The target is a barrier-to-autointegration factor-like protein from Bilateria.

Target sequence: MKQNIFKRCIAYNIHKSVNSTSKKYIIFINESMAFKPVTAIPGVGPVYGRRLAEKGFSLAPQVYGKYLQKNEAEFKLWFQEICGASAKTQIDCCRAFHEWSDNFL

Starting minibinder: NEEEEGVSREELLRALEEAVARLRRLIKAVRNAKSPDEITQIIPGLVQVLSALREILRLSPDDPEITRRALAQISRVRRVILRIVRERQQ

Modelled complex:
């Protein structure tokens, strides 16, 4: 029971969110992103991740730096230009960074 | 249960001092930055310092001095990030 405190926190958070929220999203917003690869970002798979890494963005906090430096519209355009991110991925990423900021800052 | 897995208080205090020193250098780098690209390059360091401070806090839940100091430094990281966000509009 006491060794399952992390699992209970995960289950509790899933219970509070709508059931459509992905496991990847829940993990991202609840863990430090220091040293995480860009593929840890919700919506960023191997294809987008490779394109980001080719442009010097191999770590999640590097993309987060762009999110912080640009307003939301500018970030979404940059994200599309740099790796071809779909509109859904753009929205999911911004949402994840916003929630991460609320949890960690 | 587990044999000697933790970090000593002395090691946590040294880690806290290192985090403070790194944060001071990062704040100076933000103030001296001449472009958004330079700011973007500093963000991973800020996130790393934040992670270290939060880990120090987790490892010393019953130490009021370490707790107070770590929380103060986390607040500094937060203020630096808020400043970065405000200054992008200039």
């Amino acid at each position: 029971m006491k060794q399952n405190i992390f699992k209970r926190c995960i289950a509790y958070n899933i219970h509070k969110s709508v059931n459509s929220t992905s496991k990847k999203y829940i993990i991202f917003i609840n863990e430090s992103m220091a040293f995480k690869p860009v593929t840890a970002i919700p919506g960023v798979g191997p294809v987008y991740g490779r394109r980001l890494a080719e442009k010097g963005f191999s770590l999640a906090p590097q993309v987060y730096g762009k999110y912080l430096q640009k307003n939301e519209a500018e970030f979404k355009l940059w994200f599309q230009e740099i790796c071809g991110a779909s509109a859904k991925t753009q929205i999911d990423c911004c949402r994840a960074f916003h929630e991460w900021s609320d949890n960690f800052l | 249960n587990e044999e000697e897995e933790g970090v000593s208080r002395e090691e946590l205090l040294r880690a806290l001092e290192e985090a403070v020193a790194r944060l001071r250098r990062l704040i100076k780098a933000v103030r001296n930055a001449k472009s958004p690209d330079e700011i973007t390059q500093i963000i991973p360091g800020l996130v790393q310092v934040l992670s270290a401070l939060r880990e120090i806090l987790r490892l010393s839940p019953d130490d009021p001095e370490i707790t107070r100091r770590a929380l103060a430094q986390i607040s500094r990281v937060r203020r630096v990030i808020l400043r970065i966000v405000r200054e992008r509009q200039q």

Every structure here is computed, and every outcome rests on a predicted interface score rather than a measured affinity.

What does Asp37Leu do to the starting design, our first reference? Asp37, on the binder's helix 3, forms a salt bridge with target Lys66.

Prediction: The variant is far inferior by the score and has no reliable binding pose. Leucine cannot pair with a positive charge, so the lost salt bridge is the likely cause.

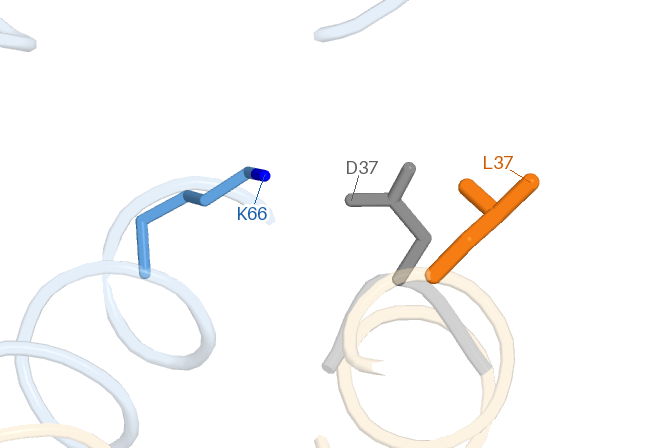
Asp37Leu laid onto the reference pose near target Lys66, with the old side chain gray, the new one orange and target residues blue. Dashes in these pictures mark polar contacts in a single prediction; the text goes by what most predictions agree on, which may be fewer bonds.

How does Pro36Ser fare? Pro36, on helix 3, only grazes target Gln69.

Prediction: By the score it is superior, and it becomes the reference. Ser36 hydrogen-bonds to target Gln69 through both side chain and backbone, although binder residues 40, 44 and 47 lose some packing. Serine offers a hydroxyl and a backbone NH, both absent from proline, which probably suits the neighboring glutamine.

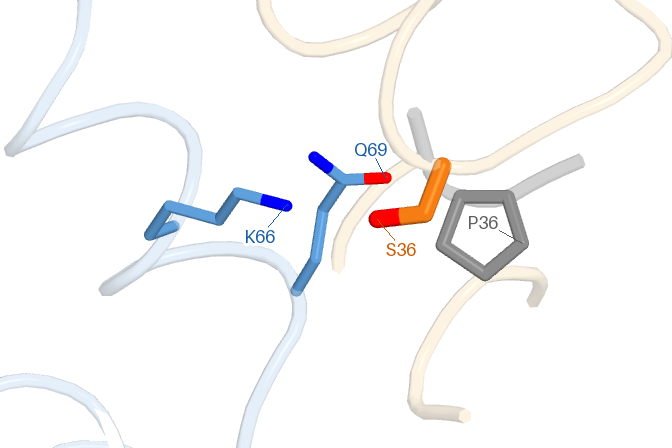
Pro36Ser with target Lys66 and Gln69.

What if we remove a carbon with Ile43Val? Ile43, on helix 3, rests against target Pro61, Gly65 and Leu68.

Prediction: Valine is superior by the score and is carried forward. It keeps target Gly65 and Leu68 but gives up Pro61. The contacts alone do not explain the gain; perhaps a shorter hydrophobic group lets the helix settle closer over the glycine.

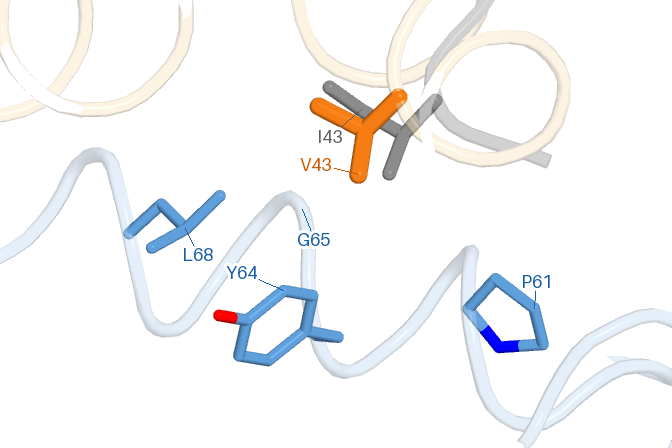
Ile43Val with target Pro61, Tyr64, Gly65 and Leu68.

Where does Arg54Tyr lead? Arg54, on helix 3, lies against target Phe104 and hydrogen-bonds to its backbone.

Prediction: The score is about level, so the reference stays. Tyrosine reproduces both interactions, which may explain the tie. Elsewhere, hydrogen bonds to target Gln69 are traded: binder Ile84 gains one, while Thr40 and the Ser36 backbone lose theirs.

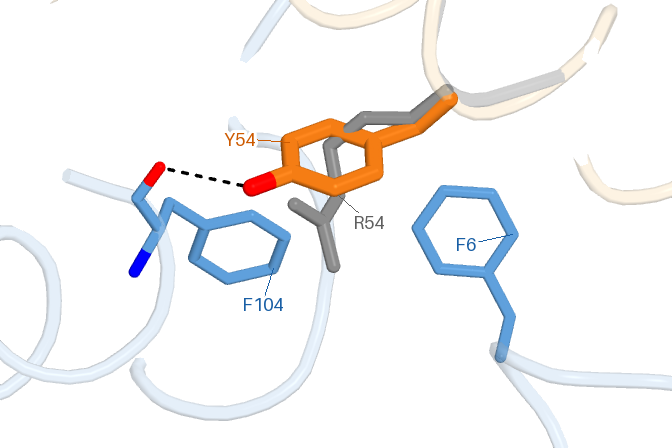
Arg54Tyr with target Phe6 and Phe104, the old binder laid onto the new pose.

What follows from reversing a charge with Arg58Glu? Arg58, on helix 3, has no lasting contact with the target.

Prediction: Little changes by the score, and arginine is retained. Glutamate finds no partner either, so this charge appears to lie outside the interface.

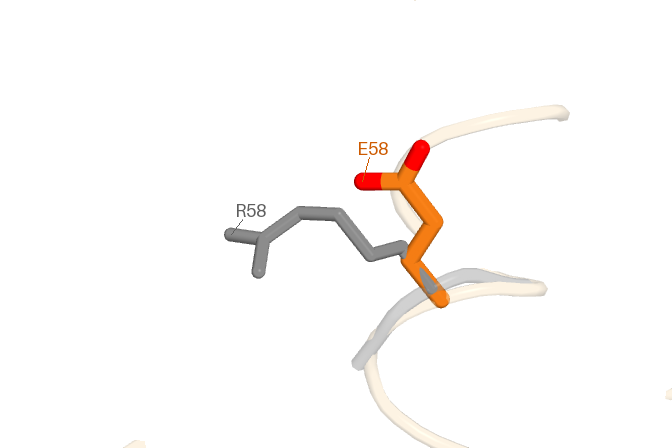
Arg58Glu, with no target residue close enough to draw.

How about an aromatic ring, with Val85Phe? Val85, on helix 4, sits against target Leu68.

Prediction: This step is far inferior by the score and is discarded. The ring reaches target Tyr67 as well as Leu68, but binder Arg54 loses its hydrogen bond to the backbone of target Phe104. The extra bulk may shift the binder out of its fit.

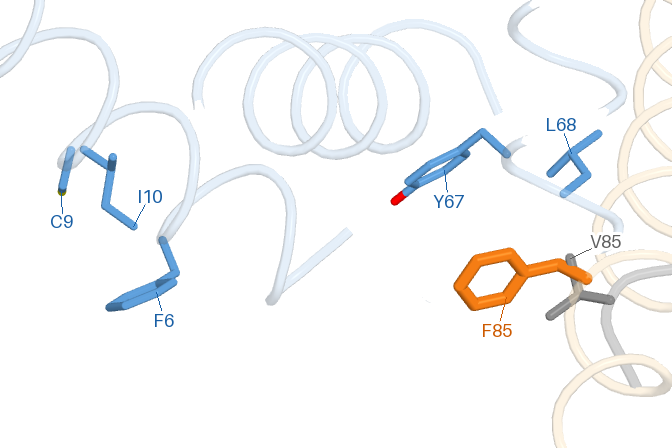
Val85Phe with target Phe6, Cys9, Ile10, Tyr67 and Leu68.

What happens with Ser51Gly? Ser51, on helix 3, hydrogen-bonds to target Ser32.

Prediction: The two designs are about equal by the score, and serine stays. Glycine merely brushes target Ser32, suggesting that the hydrogen bond adds little, perhaps because water can satisfy the same groups.

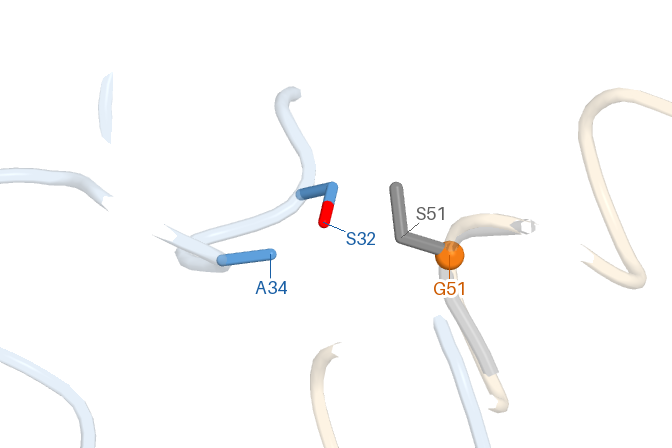
Ser51Gly with target Ser32 and Ala34.

What do we get from Ile39Thr + Pro44Leu + Thr67Gln? On helix 3, Ile39 touches target Gln69 and Pro44 touches target Pro61. Thr67, on helix 4, has no regular partner on the target.

Prediction: The combination is superior by the score and becomes the reference. Thr39 still meets target Gln69, Leu44 covers target Leu59 as well as Pro61, and Gln67 stays clear. Binder Ser36 gains a hydrogen bond to target Lys66 as Thr40 stops packing there, and binder Gln48 now touches target Ala34. Wider hydrophobic coverage and a more regular helix without proline are plausible reasons, but no single mutation can be credited.

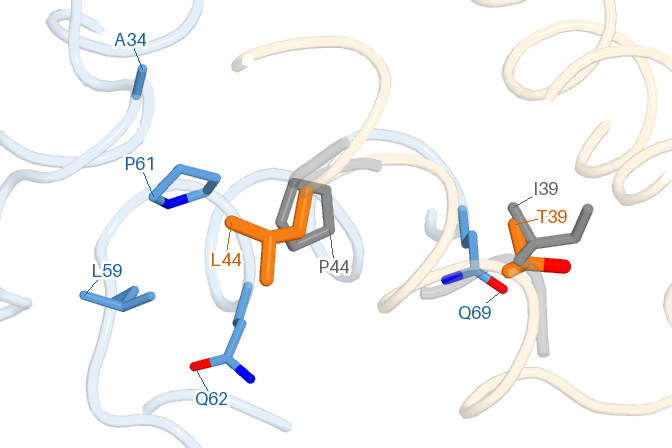
Pro44Leu and Ile39Thr with target Ala34, Leu59, Pro61, Gln62 and Gln69.

How does Arg54Tyr behave in this new background? Arg54 still leans on target Phe104 and bonds to its backbone.

Prediction: Again the score scarcely moves, and the reference stands. Tyrosine preserves both interactions, though binder Leu50 slips off target Phe104. Position 54 seems to need no positive charge when another long side chain can pack and donate a hydrogen bond.

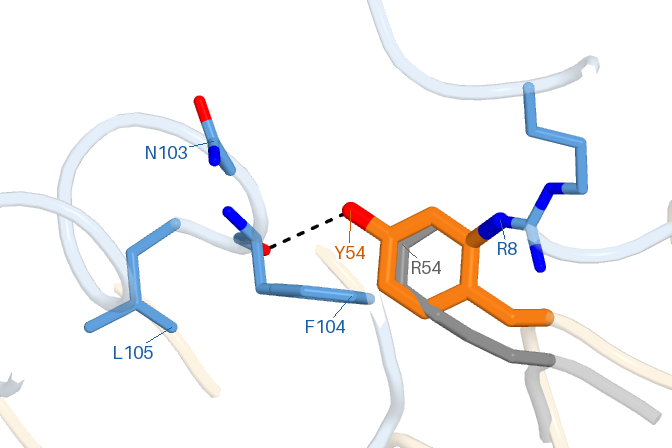
Arg54Tyr with target Arg8, Asn103, Phe104 and Leu105.

What comes of Thr39Tyr + Ser51Leu + Arg54Val, all on helix 3? Thr39 touches target Gln69, Ser51 hydrogen-bonds to target Ser32, and Arg54 both packs and bonds at target Phe104.

Prediction: Far inferior by the score, this variant cannot be placed on the target with confidence and is dropped. Tyrosine and leucine may crowd sites that held small residues, and valine's side chain cannot make arginine's hydrogen bond. Their separate effects are unknown.

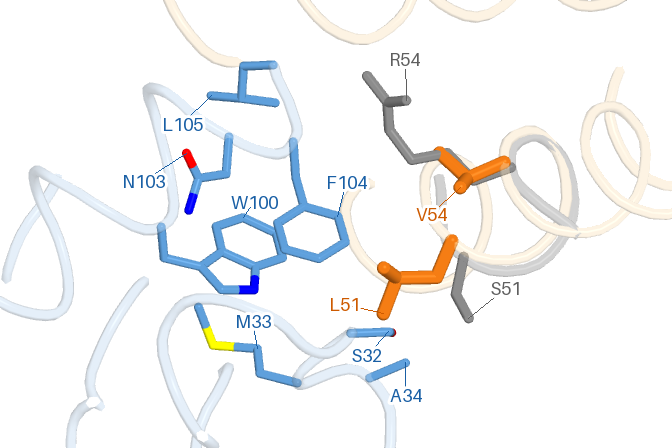
Ser51Leu and Arg54Val laid onto the reference pose near target Ser32, Met33, Ala34, Trp100 and Phe104.

What should we expect of Val85Leu? Val85 remains in contact with target Leu68.

Prediction: Leucine is inferior by the score, so valine stays. The contact with target Leu68 survives and binder Gln89 gains hydrogen bonds to the backbone of target Tyr67 and Lys70, but binder Leu50 loses target Phe104. As with phenylalanine, enlarging residue 85 costs a contact at that distant site, which suggests that extra bulk tilts the binder.

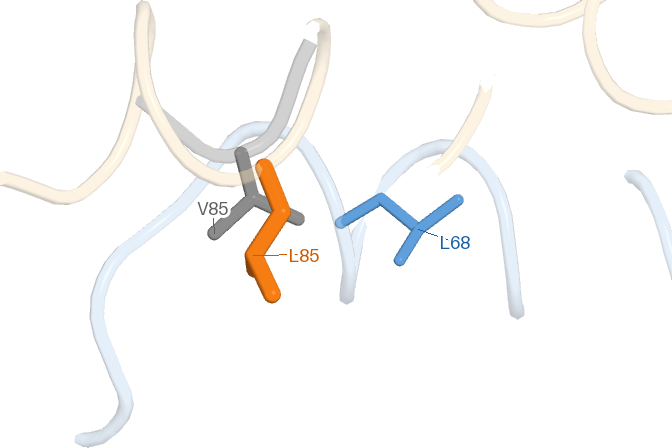
Val85Leu with target Leu68.

Does Ile74Val alter anything? Ile74, on helix 4, makes no persistent target contact.

Prediction: It ties by the score and is not adopted. Valine only skims target Phe104, probably too lightly to matter.

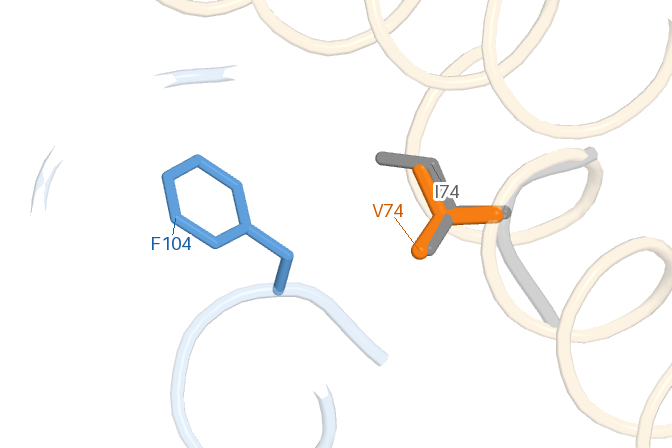
Ile74Val with target Phe104.

What about removing a charge with Glu87Ala? Glu87, on helix 4, does not consistently touch the target.

Prediction: The score shows no real difference, and the reference is kept. Alanine makes no contact either, so the charge presumably contributes little to the interface.

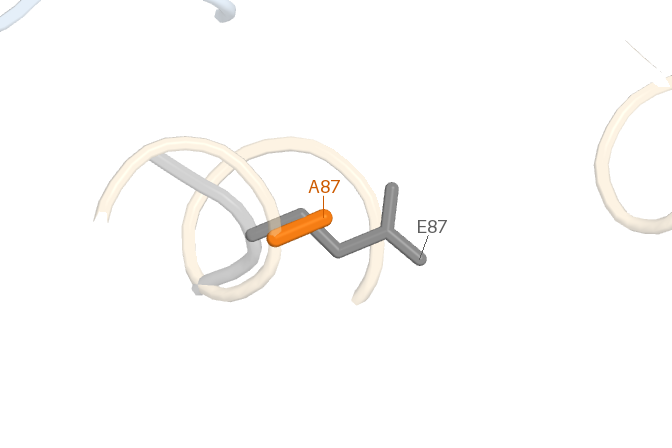
Glu87Ala, with no target residue within drawing distance.

How does a polar group do, with Val43Asn? In the current reference, Val43 nestles against target Tyr64, Gly65 and Leu68.

Prediction: By the score, asparagine is far inferior; no dependable pose emerges, and valine remains. An amide buried on this nonpolar patch would probably shed water without finding replacement hydrogen bonds, a cost that neither valine nor isoleucine pays.

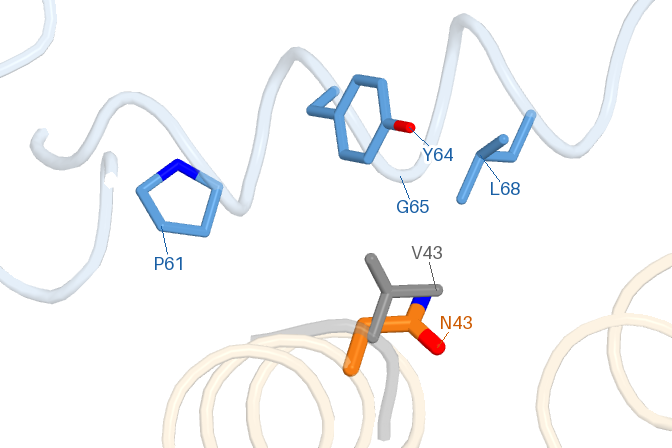
Val43Asn with target Pro61, Tyr64, Gly65 and Leu68.

What does Ser51Gly do in the present reference? Ser51 still hydrogen-bonds to target Ser32.

Prediction: Once more the score is essentially unchanged, and serine is kept. Glycine hardly reaches target Ser32, and binder Val47 loses target Ala34. The hydroxyl thus looks dispensable in both backgrounds.

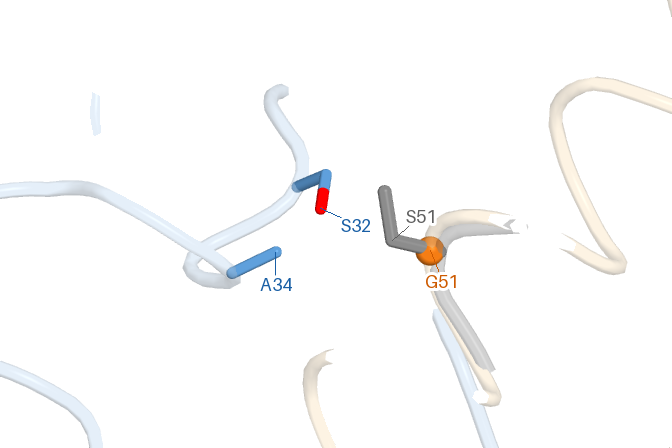
Ser51Gly beside target Ser32 and Ala34.

What is the effect of Val20Ala? Val20 lies on helix 2, with no stable contact to the target.

Prediction: The variant is on a par by the score and is not taken up. Alanine also stays away from the target, and the binder's modelled fold apparently tolerates the smaller side chain.

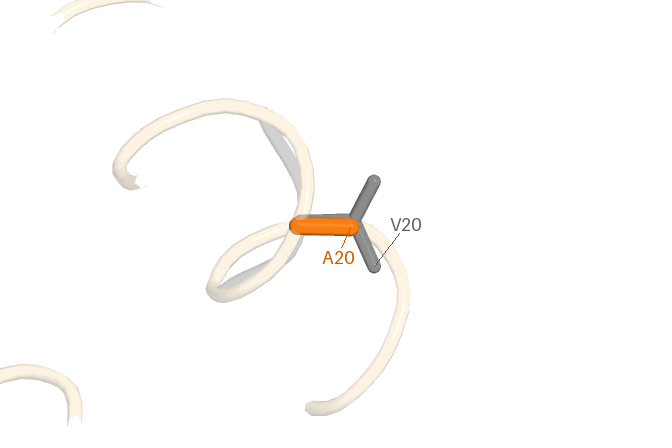
Val20Ala, the old binder laid onto the new pose, with no target residue near enough to show.

Where does Gln41Arg + Gln48Glu + Arg88Gln take us? On helix 3, Gln41 hydrogen-bonds to target Gln62, and Gln48 lies on target Ala34 and Phe35. Arg88, on helix 4, bonds to the backbone of target Tyr67, Leu68 and Lys70 while packing along Leu68 to Lys70.

Prediction: The set is far inferior by the score, yields no trustworthy pose and is left behind. Glutamine may be too short to replace arginine's backbone bonds, Glu48 would put a charge beside nonpolar residues, and Arg41 may disturb the bond to target Gln62. This step cannot tell these explanations apart.

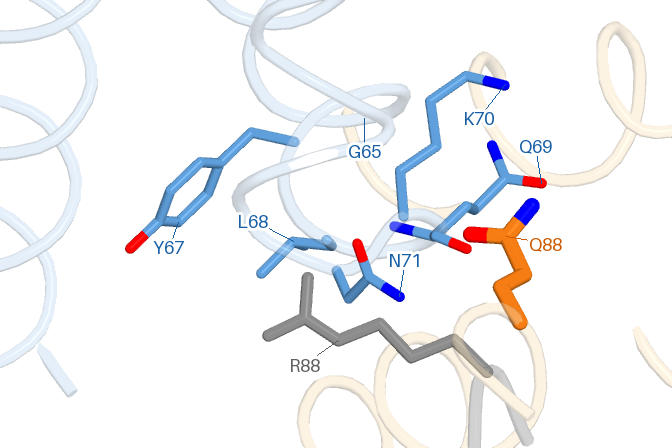
Arg88Gln laid onto the reference pose near target Gly65 and Tyr67 through Asn71.

The best design overall carries Pro36Ser + Ile39Thr + Ile43Val + Pro44Leu + Thr67Gln. It is far superior to the start by the score, and its interface is predicted with confidence.

Final sequence: NEEEEGVSREELLRALEEAVARLRRLIKAVRNAKSSDETTQIVLGLVQVLSALREILRLSPDDPEIQRRALAQISRVRRVILRIVRERQQ

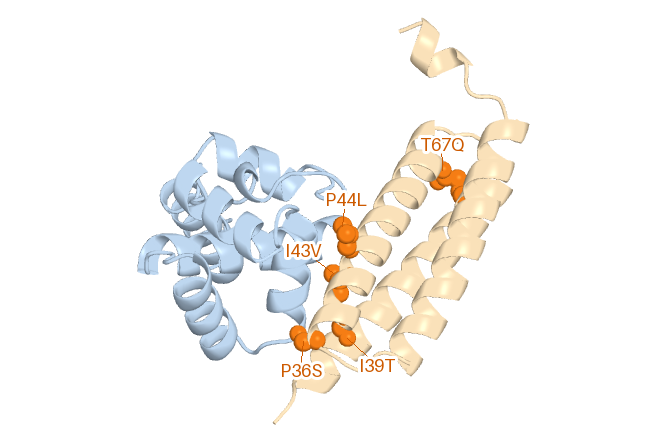
The final complex, with the target pale blue, the binder pale orange and side chains that differ from the start as orange spheres.

So what does this target want? The predictions favor a closely fitted hydrophobic center on binder helices 3 and 4. Compact valines suit position 43, over target Gly65 and Leu68, and position 85, against target Leu68. Around them, binder Leu44, Val47, Leu50 and Ile81 cover target Pro61, Tyr64, Leu68, Trp100, Phe104 and Leu105, although none of these binder residues was varied alone.

At the rim, the predictions favor an acidic residue at 37 for target Lys66 and a small hydrogen-bonding residue at 36 for target Gln69. Position 54 accepts arginine or tyrosine against target Phe104, and position 51 accepts serine or glycine. Arg88 looks worth keeping for its bonds to the target backbone, though it was changed only alongside other residues. Binder positions 20, 58, 74 and 87 tolerate the mutations tried. The changes to avoid, on these predictions, are losing the charge at 37, burying a polar group at 43 and enlarging 85, even when the larger residue brings new contacts.